The target is the tRNA-splicing endonuclease from Sulfolobaceae, or possibly one domain of it.

Target sequence: MVKALLVGSKVLVPSIDESRYLYSNGFYGKPIGISKPKGPKDIVRPLELSLIESVYLTKKGLINVVDKNGDLLEYKKLYEYSAMKINKFEILYKVYEDLREKGFIVRSGVKYGADFAVYTLGPGLEHAPYVVIAVDIDEEITPHELLSFGRVSHSTKKRLVLALVDRKSEGIRYIMFKWVKM

Starting minibinder sequence: MEKDSSIDGAKVKLRFLPDNTLEITVTDPDGKTKTKRVNLEPGKKVRAKLSDFFDNDFVLELQLLQ

Predicted starting complex, target first:
């Protein structure tokens, strides 16, 4: 069981060997101070996990997260904490979990203007990820958001997927989304 | 004189119907709605022309994934 420490809105894995283990077995997290590790050999610094990753790994029984007082944060408590810290956490987590359970590698999509960057093999092993934006089916989309989807699709060379989340049924539909001018 | 575009202040809602139909509803600032339904056969690309709702050429290419 990997030991982890909650620090603000992030989770730290202090052990280098445990950090390398998590990165090797799913491309979880990022090593502090290393922006583009080429593989597990580059994991020579403690791993930083997002709250989304940490909730998932805790649910899977792969990490134990403690707070600054040394108190164990079980799945439900870490989930509730994360939901208070992250807007739209429920739909983001449902999409993250669904993609992970389907066997995909799921990383932050922030640099693409998306919620997730999704790989089948992993970063550095493919020329480009698909990027995913999670959409709550019960919420309305503004024209600005719709145009933003078009820009993300264009900048990622038509690799944008919308994950339409129905929180009531807990169903998720995935639609490749492209803005095409005619 | 050109009137204001309905895209300013409009809202778009997407809804997935049981038969793989995507329902696109546009609500203008006055609260009037227009709805378009596009049947998405899994794995096939489908185009939805939204210029009926807006004054510009806004065409989506959509593909339902597995």
């Amino acid at each position: 069981m990997v030991k982890a420490l909650l620090v603000g809105s992030k989770v730290l894995v202090p052990s280098i060997d445990e950090s390398r283990y998590l990165y090797s077995n799913g491309f979880y997290g990022k090593p502090i101070g290393i922006s583009k590790p080429k593989g597990p050999k580059d994991i020579v610094r403690p791993l930083e996990l997002s709250l989304i990753e940490s909730v998932y790994l805790t649910k899977k029984g792969l990490i134990n997260v403690v707070d600054k007082n040394g108190d164990l944060l079980e799945y439900k408590k870490l989930y509730e904490y994360s939901a208070m810290k992250i807007n739209k956490f429920e739909i983001l987590y449902k999409v993250y979990e669904d993609l992970r359970e389907k066997g995909f590698i799921v990383r932050s999509g922030v640099k693409y203007g998306a919620d997730f960057a999704v790989y089948t093999l992993g970063p550095g092993l493919e020329h480009a990820p698909y990027v995913v934006i999670a959409v709550d089916i019960d919420e309305e989309i503004t024209p600005h958001e719709l145009l933003s989807f078009g820009r993300v699709s264009h900048s990622t060379k038509k690799r944008l997927v919308l994950a339409l989340v129905d929180r009531k049924s807990e169903g998720i539909r995935y639609i490749m989304f492209k803005w095409v001018k005619m | 004189m050109e009137k204001d575009s309905s895209i300013d202040g409009a809202k778009v809602k997407l809804r997935f119907l049981p038969d793989n139909t995507l329902e696109i509803t546009v609500t203008d600032p006055d609260g009037k709605t227009k709805t378009k339904r596009v049947n998405l056969e899994p794995g096939k690309k489908v185009r939805a022309k939204l210029s009926d709702f807006f004054d510009n050429d806004f065409v989506l290419e959509l593909q339902l994934l597995q």

All structures and binding outcomes here are computational predictions, not measurements.

## Mutant 1: Leu60→Phe

Leu60, in strand 5 of the binder, rests against target Phe177. Replacing it with Phe leaves computed binding about the same. The larger ring reaches target Leu146 and Trp179 as well as Phe177, while binder Lys11 gains a salt bridge to target Glu140 and binder Val59 engages target Lys181. These additions bring no evident benefit, and the starting design remains the parent sequence, the best so far and the basis of the next mutant.

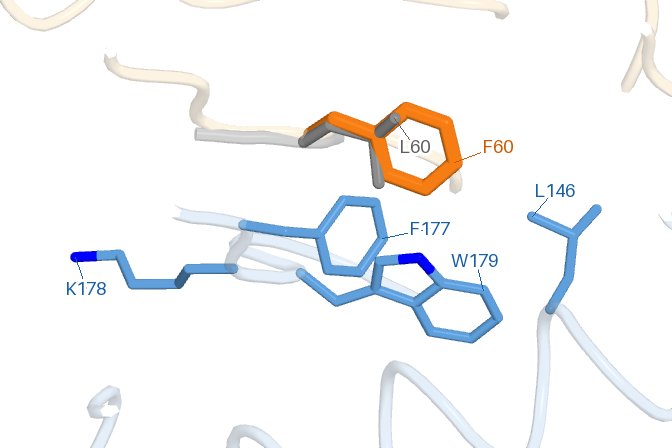
Leu60→Phe, with the old side chain in gray, the new one in orange, and target Leu146, Phe177, Lys178 and Trp179 in blue. In every panel, a dashed line is a polar contact in that particular model; a bond that most other predictions lack is treated as absent in the text.

## Mutant 2: Leu60→Ile

The same binder leucine, beside target Phe177, becomes its β-branched isomer. In silico, the mutant performs on a par with the parent sequence and is not kept. Ile60 touches target Phe177 and Trp179. Since Leu, Ile and Phe fare alike, this site appears to accept hydrophobic side chains of several shapes.

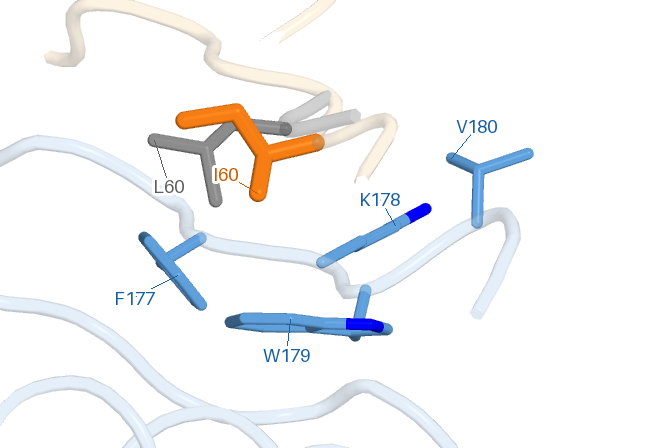
Leu60→Ile with target Phe177, Lys178, Trp179 and Val180.

## Mutant 3: Arg15→Val

Arg15, in binder strand 1, has no persistent contact with the target. Computed binding goes down when it becomes Val, so Arg stays. Valine makes no lasting contact either, and the contacts leave the loss unexplained.

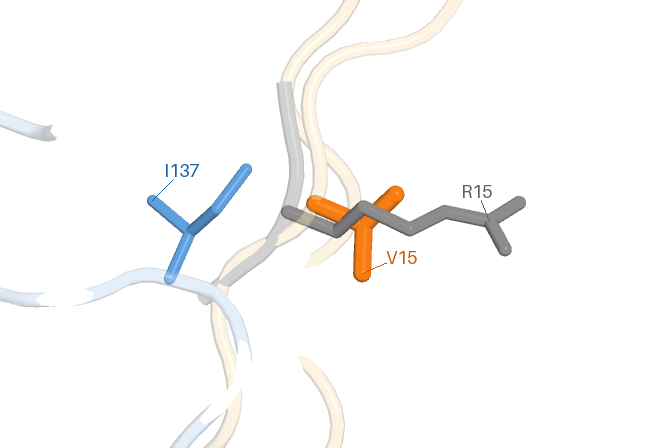
Arg15→Val shown with target Ile137.

## Mutant 4: Glu61→Leu

Glu61, in binder strand 5, engages target Lys178 through a backbone hydrogen bond, packing and a salt bridge. The Leu mutant underperforms the parent sequence in silico and is discarded. Leu61 preserves the backbone bond but lies against target Val180 instead. The likely cost is the lost pairing with the lysine side chain, whose positive charge a hydrocarbon cannot complement.

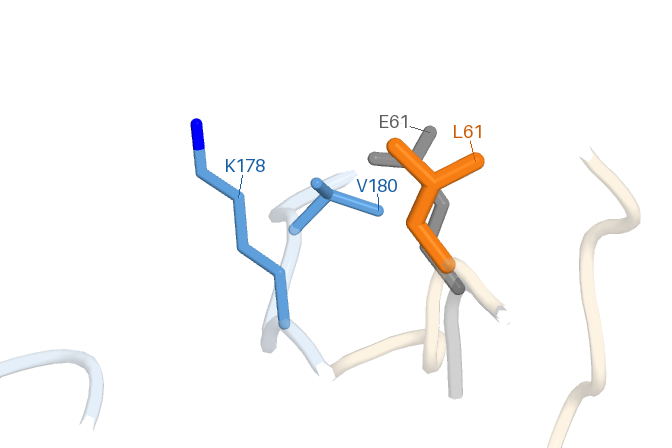
Glu61→Leu beside target Lys178 and Val180.

## Mutant 5: Phe58→Leu

Phe58 sits in the binder loop before strand 5, against target Leu146 and Trp179. With Leu here, computed binding holds roughly steady, and the mutation is not adopted. The smaller side chain retains Trp179 and loses Leu146, while binder Phe16 picks up target Ile137. An aromatic ring thus seems dispensable at position 58.

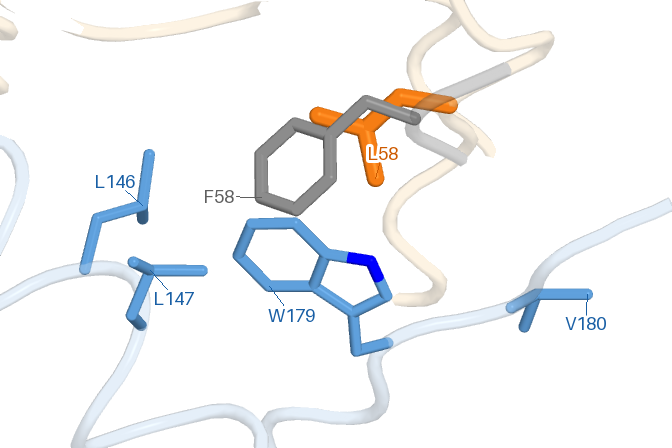
Phe58→Leu with target Leu146, Leu147, Trp179 and Val180.

## Mutant 6: Gln63→Glu

Gln63, in binder strand 5, shares a backbone hydrogen bond with target Met176. Exchanging its amide for a carboxylate makes little difference to computed binding, and Gln is retained. Glu63 forms the same bond, as expected of an interaction between main-chain atoms, which probably explains the tolerance.

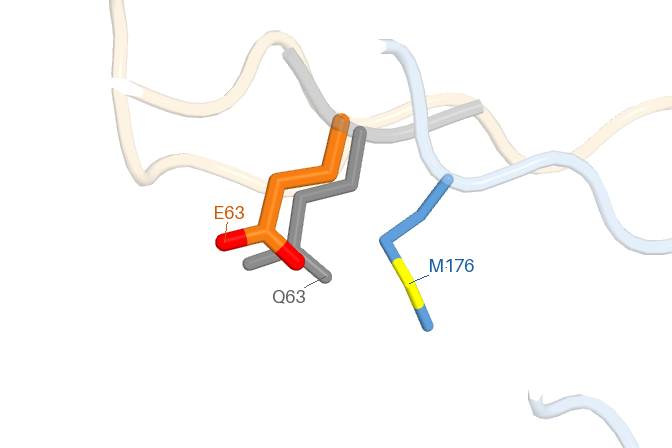
Gln63→Glu next to target Met176.

## Mutant 7: Gln66→Asn

The binder's C-terminal residue, Gln66, has no stable partner on the target, and Asn shortens it by one methylene group. This mutant outperforms the parent sequence in silico and takes its place. Asn66 hydrogen-bonds to the backbone of target Ile172 and Tyr174 and nestles against Arg173 and Tyr174. The shorter side chain may position its amide better for these backbone groups, securing the end of the binder along the target strand.

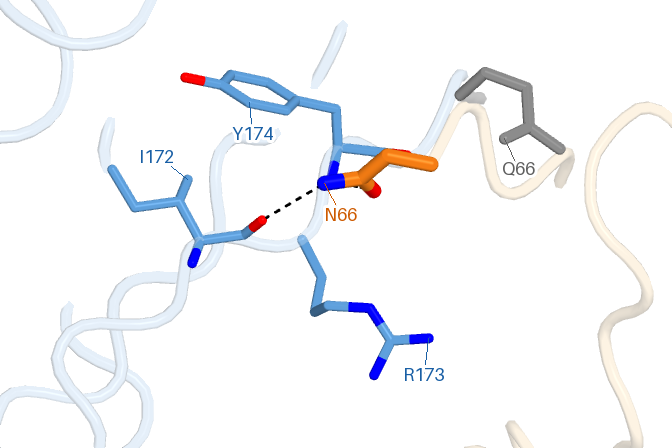
Gln66→Asn with target Ile172, Arg173 and Tyr174.

## Mutant 8: Phe16→Thr

Phe16, in binder strand 1, lies against target Leu164, Arg173 and Ile175. On substitution with the small, polar Thr, computed binding goes up, and the mutation joins Asn66 in the parent sequence.

Thr16 keeps Leu164 and Arg173 but releases Ile175, and the surrounding contacts shift. Binder Arg15 now meets target Ile137 and forms a salt bridge with Asp138, and binder Val12 reaches target Pro143. Meanwhile, binder Leu14 leaves target Ile141 and Leu164, and binder Ile7 leaves target Leu147. Removing the bulky ring may let strand 1 settle more favorably along the target's acidic loop, so the benefit could be largely indirect.

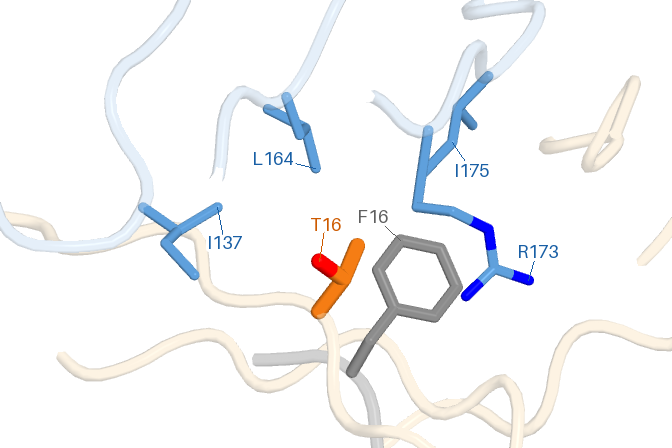
Phe16→Thr with target Ile137, Leu164, Arg173 and Ile175.

## Mutant 9: Phe58→Asp

In the current parent sequence, binder loop residue Phe58 touches target Leu147 and Trp179. Changing it to Asp raises computed binding, and Asp58 is carried forward with Thr16 and Asn66.

The aspartate gives up Leu147 but hydrogen-bonds to target Trp179 and the backbone of Met182, while fitting against Trp179, Val180 and Lys181. Binder Val59 and Leu65 also gain packing with target Val180 and Met176, respectively. A short hydrogen-bond acceptor probably suits the target's C-terminal segment because it satisfies donors that a hydrophobic side chain leaves unused.

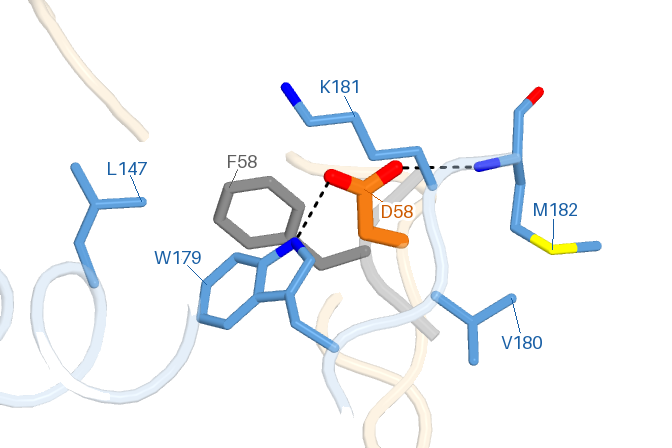
Phe58→Asp with target Leu147, Trp179, Val180, Lys181 and Met182.

## Mutant 10: Lys13→Arg

Lys13, in binder strand 1, lies along target Asp138 and Glu139, and Arg preserves its positive charge. The mutant roughly matches the parent sequence in silico and is set aside. Arg13 only grazes target Ile137, Glu139 and Glu140, apparently finding no firm salt bridge despite its acidic surroundings.

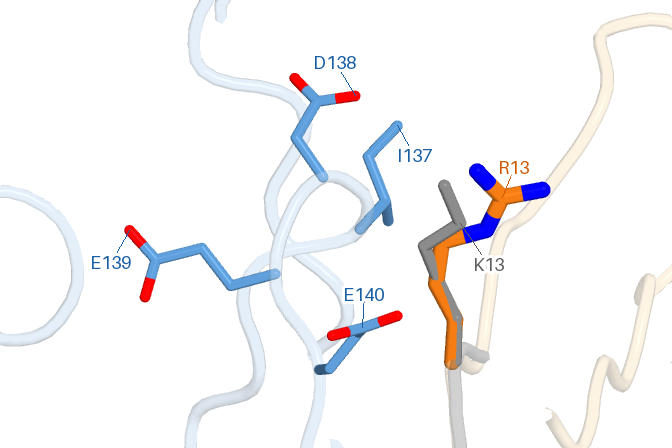
Lys13→Arg near target Ile137, Asp138, Glu139 and Glu140.

## Mutant 11: Lys32→Glu

This mutation reverses the charge of Lys32, a residue of binder strand 3 with no regular target contact. Computed binding is essentially unchanged, and Lys remains. Glu32 is also away from the interface, which likely accounts for the result, although binder Lys13 loses its contact with target Asp138.

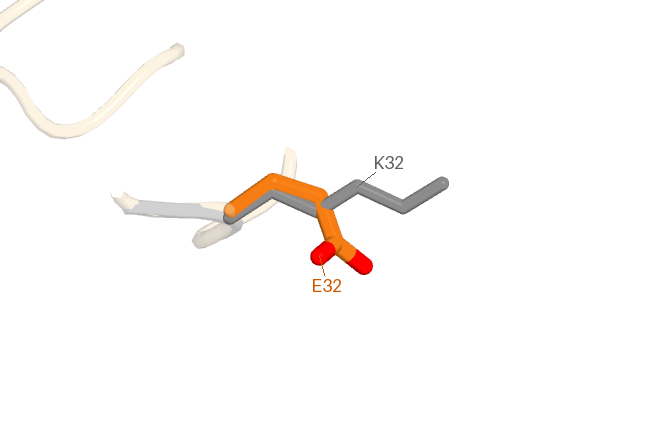
Lys32→Glu, with no target residue near enough to be drawn.

## Mutant 12: Asp58→Thr

Binder Asp58 hydrogen-bonds from its loop to target Trp179 and the Met182 backbone, and also touches Val180 and Lys181. With Thr in its place, the design underperforms in silico, so Asp is kept. Thr58 retains only packing against Trp179, and binder Lys13 parts from target Asp138. Being small and polar seems insufficient here, since the hydroxyl does not reproduce the aspartate's hydrogen bonds.

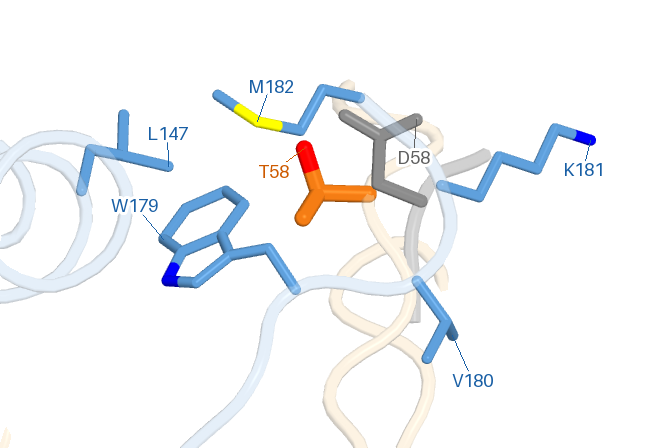
Asp58→Thr with target Leu147, Trp179, Val180, Lys181 and Met182.

## Mutant 13: Arg15→Lys

Since Phe16→Thr, Arg15 in binder strand 1 contacts target Ile137 and pairs with Asp138. Lys gives about the same computed binding and is not taken forward. It reproduces both the packing and the salt bridge, suggesting that either long, basic side chain serves. The earlier loss with Val predates these contacts and cannot be attributed to them.

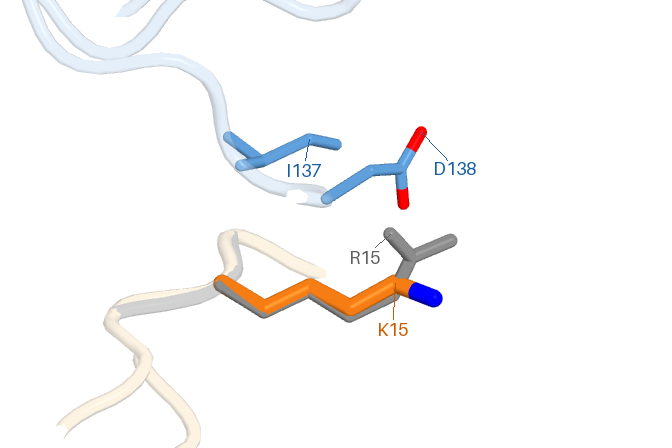
Arg15→Lys beside target Ile137 and Asp138.

## Mutant 14: Ile7→Val

Ile7, in a binder loop, leans on target Pro143 at the start of a helix. Trimming it to Val has no appreciable effect on computed binding, and the parent sequence stands. Val7 still meets the proline ring, so the extra carbon of Ile appears unnecessary.

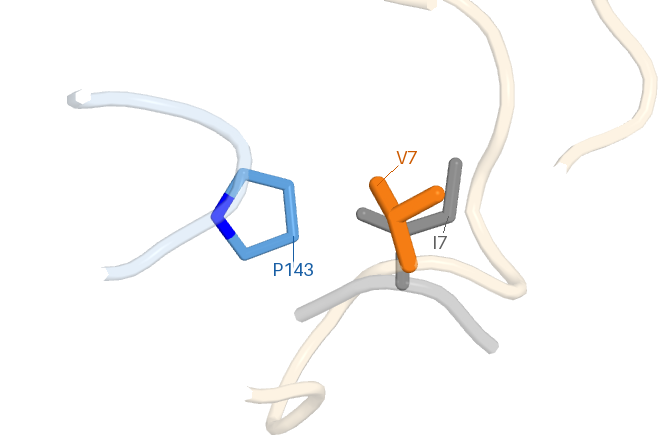
Ile7→Val next to target Pro143.

## Mutant 15: Arg47→Val

Arg47, in binder strand 4, merely brushes target Val180 and Met182. The Val mutant comes out level with the parent sequence in silico and is not retained. Val47 has no sustained contact with the target, implying that the arginine's glancing interactions contribute little.

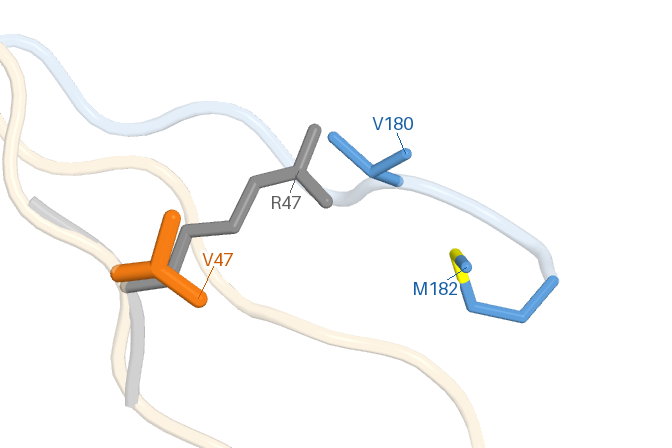
Arg47→Val shown with target Val180 and Met182.

## Mutant 16: Leu64→Pro

Leu64 ends binder strand 5 and rests on target Arg173. Computed binding stays about where it was with Pro, and Leu is kept. Pro64 only skims target Arg173, Tyr174 and Ile175. Binder Leu40 gains packing and a backbone hydrogen bond with Arg173, and binder Thr16 reaches target Ile137, whereas binder Lys13, Val59 and Asn66 lose some packing. These changes may offset one another, and proline is often easier to accommodate at a strand's end than in its middle.

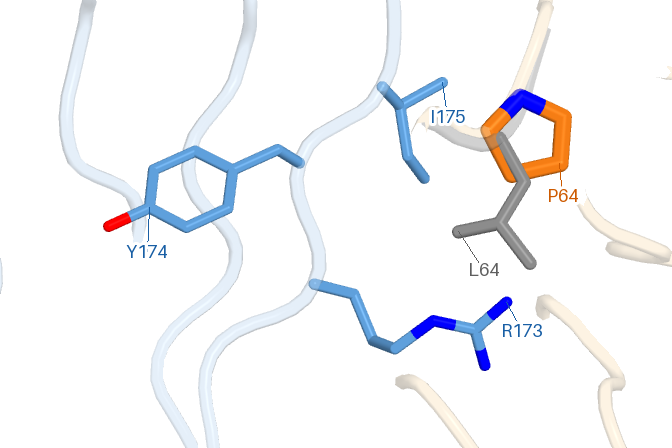
Leu64→Pro with target Arg173, Tyr174 and Ile175.

## Mutant 17: Leu62→Tyr

Leu62, in the middle of binder strand 5, sits against target Ile175 and Phe177. Introducing Tyr lowers computed binding, and the mutation is dropped. Tyr62 touches the same residues, but binder Asp58 and Val59 lose packing with target Val180, as does binder Lys13 with target Asp138. The larger, more polar side chain may fit this hydrophobic patch poorly and disturb the neighboring contacts.

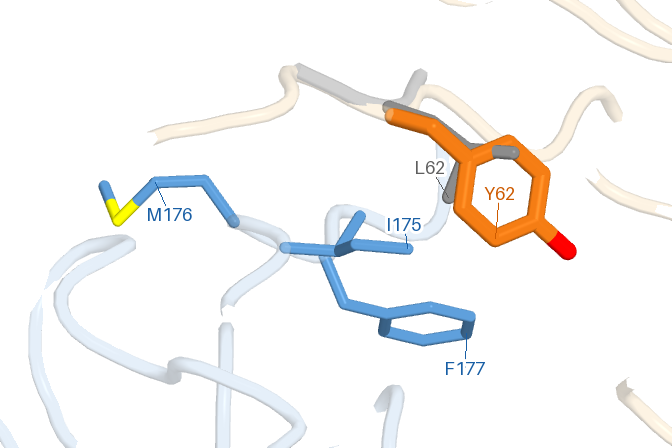
Leu62→Tyr with target Ile175, Met176 and Phe177.

## Mutant 18: Asn20→Arg

Asn20, in binder strand 2, hydrogen-bonds to target Arg173. The Arg mutant performs much like the parent sequence in silico and is not adopted. Arg20 loses that bond and brings a like charge close to Arg173, but the backbone of binder Asn66 gains a hydrogen bond to the same target residue, which may compensate.

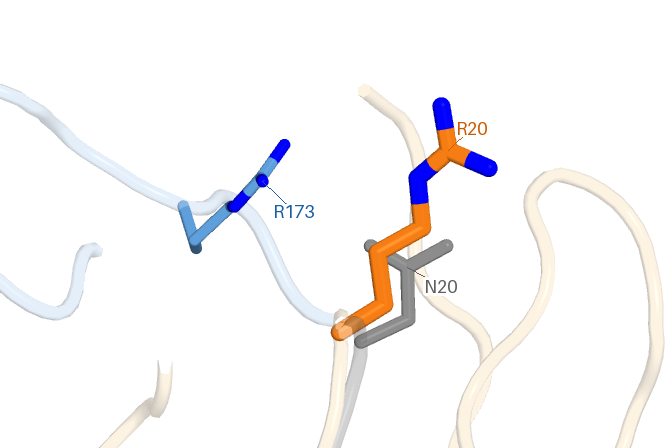
Asn20→Arg near target Arg173.

## Final design and target preferences

The best design combines Gln66→Asn, Phe16→Thr and Phe58→Asp. It far outperforms the starting design in silico, and its interface is predicted with confidence.

Final sequence: MEKDSSIDGAKVKLRTLPDNTLEITVTDPDGKTKTKRVNLEPGKKVRAKLSDFFDNDDVLELQLLN

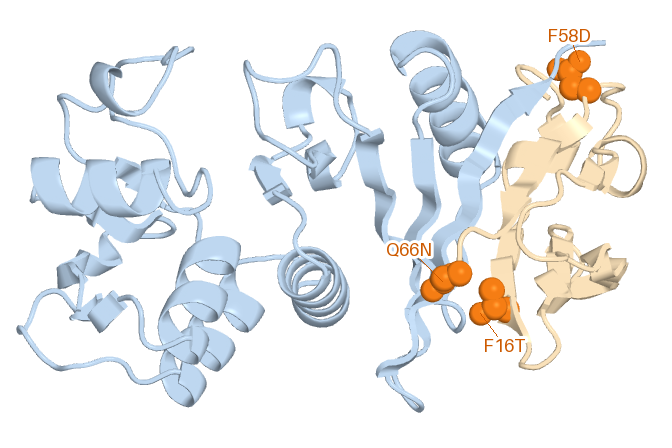
The final complex, with the target in pale blue, the binder in pale orange and the side chains that differ from the start as orange spheres.

The predictions favor a binder that pairs its backbone with two stretches of the target. Binder Val59, Glu61, Gln63 and Leu65 bond to target Val180, Lys178, Met176 and Tyr174, respectively, while binder Val12 bonds to target Ile141. Along strand 5, the preferred side chains are a hydrophobic residue at 60 (Leu, Ile or Phe), Glu at 61 opposite target Lys178, and Leu at 62 against target Ile175 and Phe177.

On either side of that strand, the predictions favor short hydrogen-bonding residues: Asp58 for target Trp179 and the Met182 backbone, and Asn66 for the backbone of target Ile172 and Tyr174. In binder strand 1, they favor Thr over Phe at 16, with Arg or Lys at 15 facing target Asp138.

The binder substitutions to avoid, because computed binding falls, are Leu at 61, Tyr at 62, Thr in place of Asp58 and, for unclear reasons, Val at 15. Those tried at 7, 13, 20, 32, 47, 63 and 64 make little difference. Overall, the predictions for this target favor well-placed hydrogen bonds and complementary charges over added hydrophobic bulk.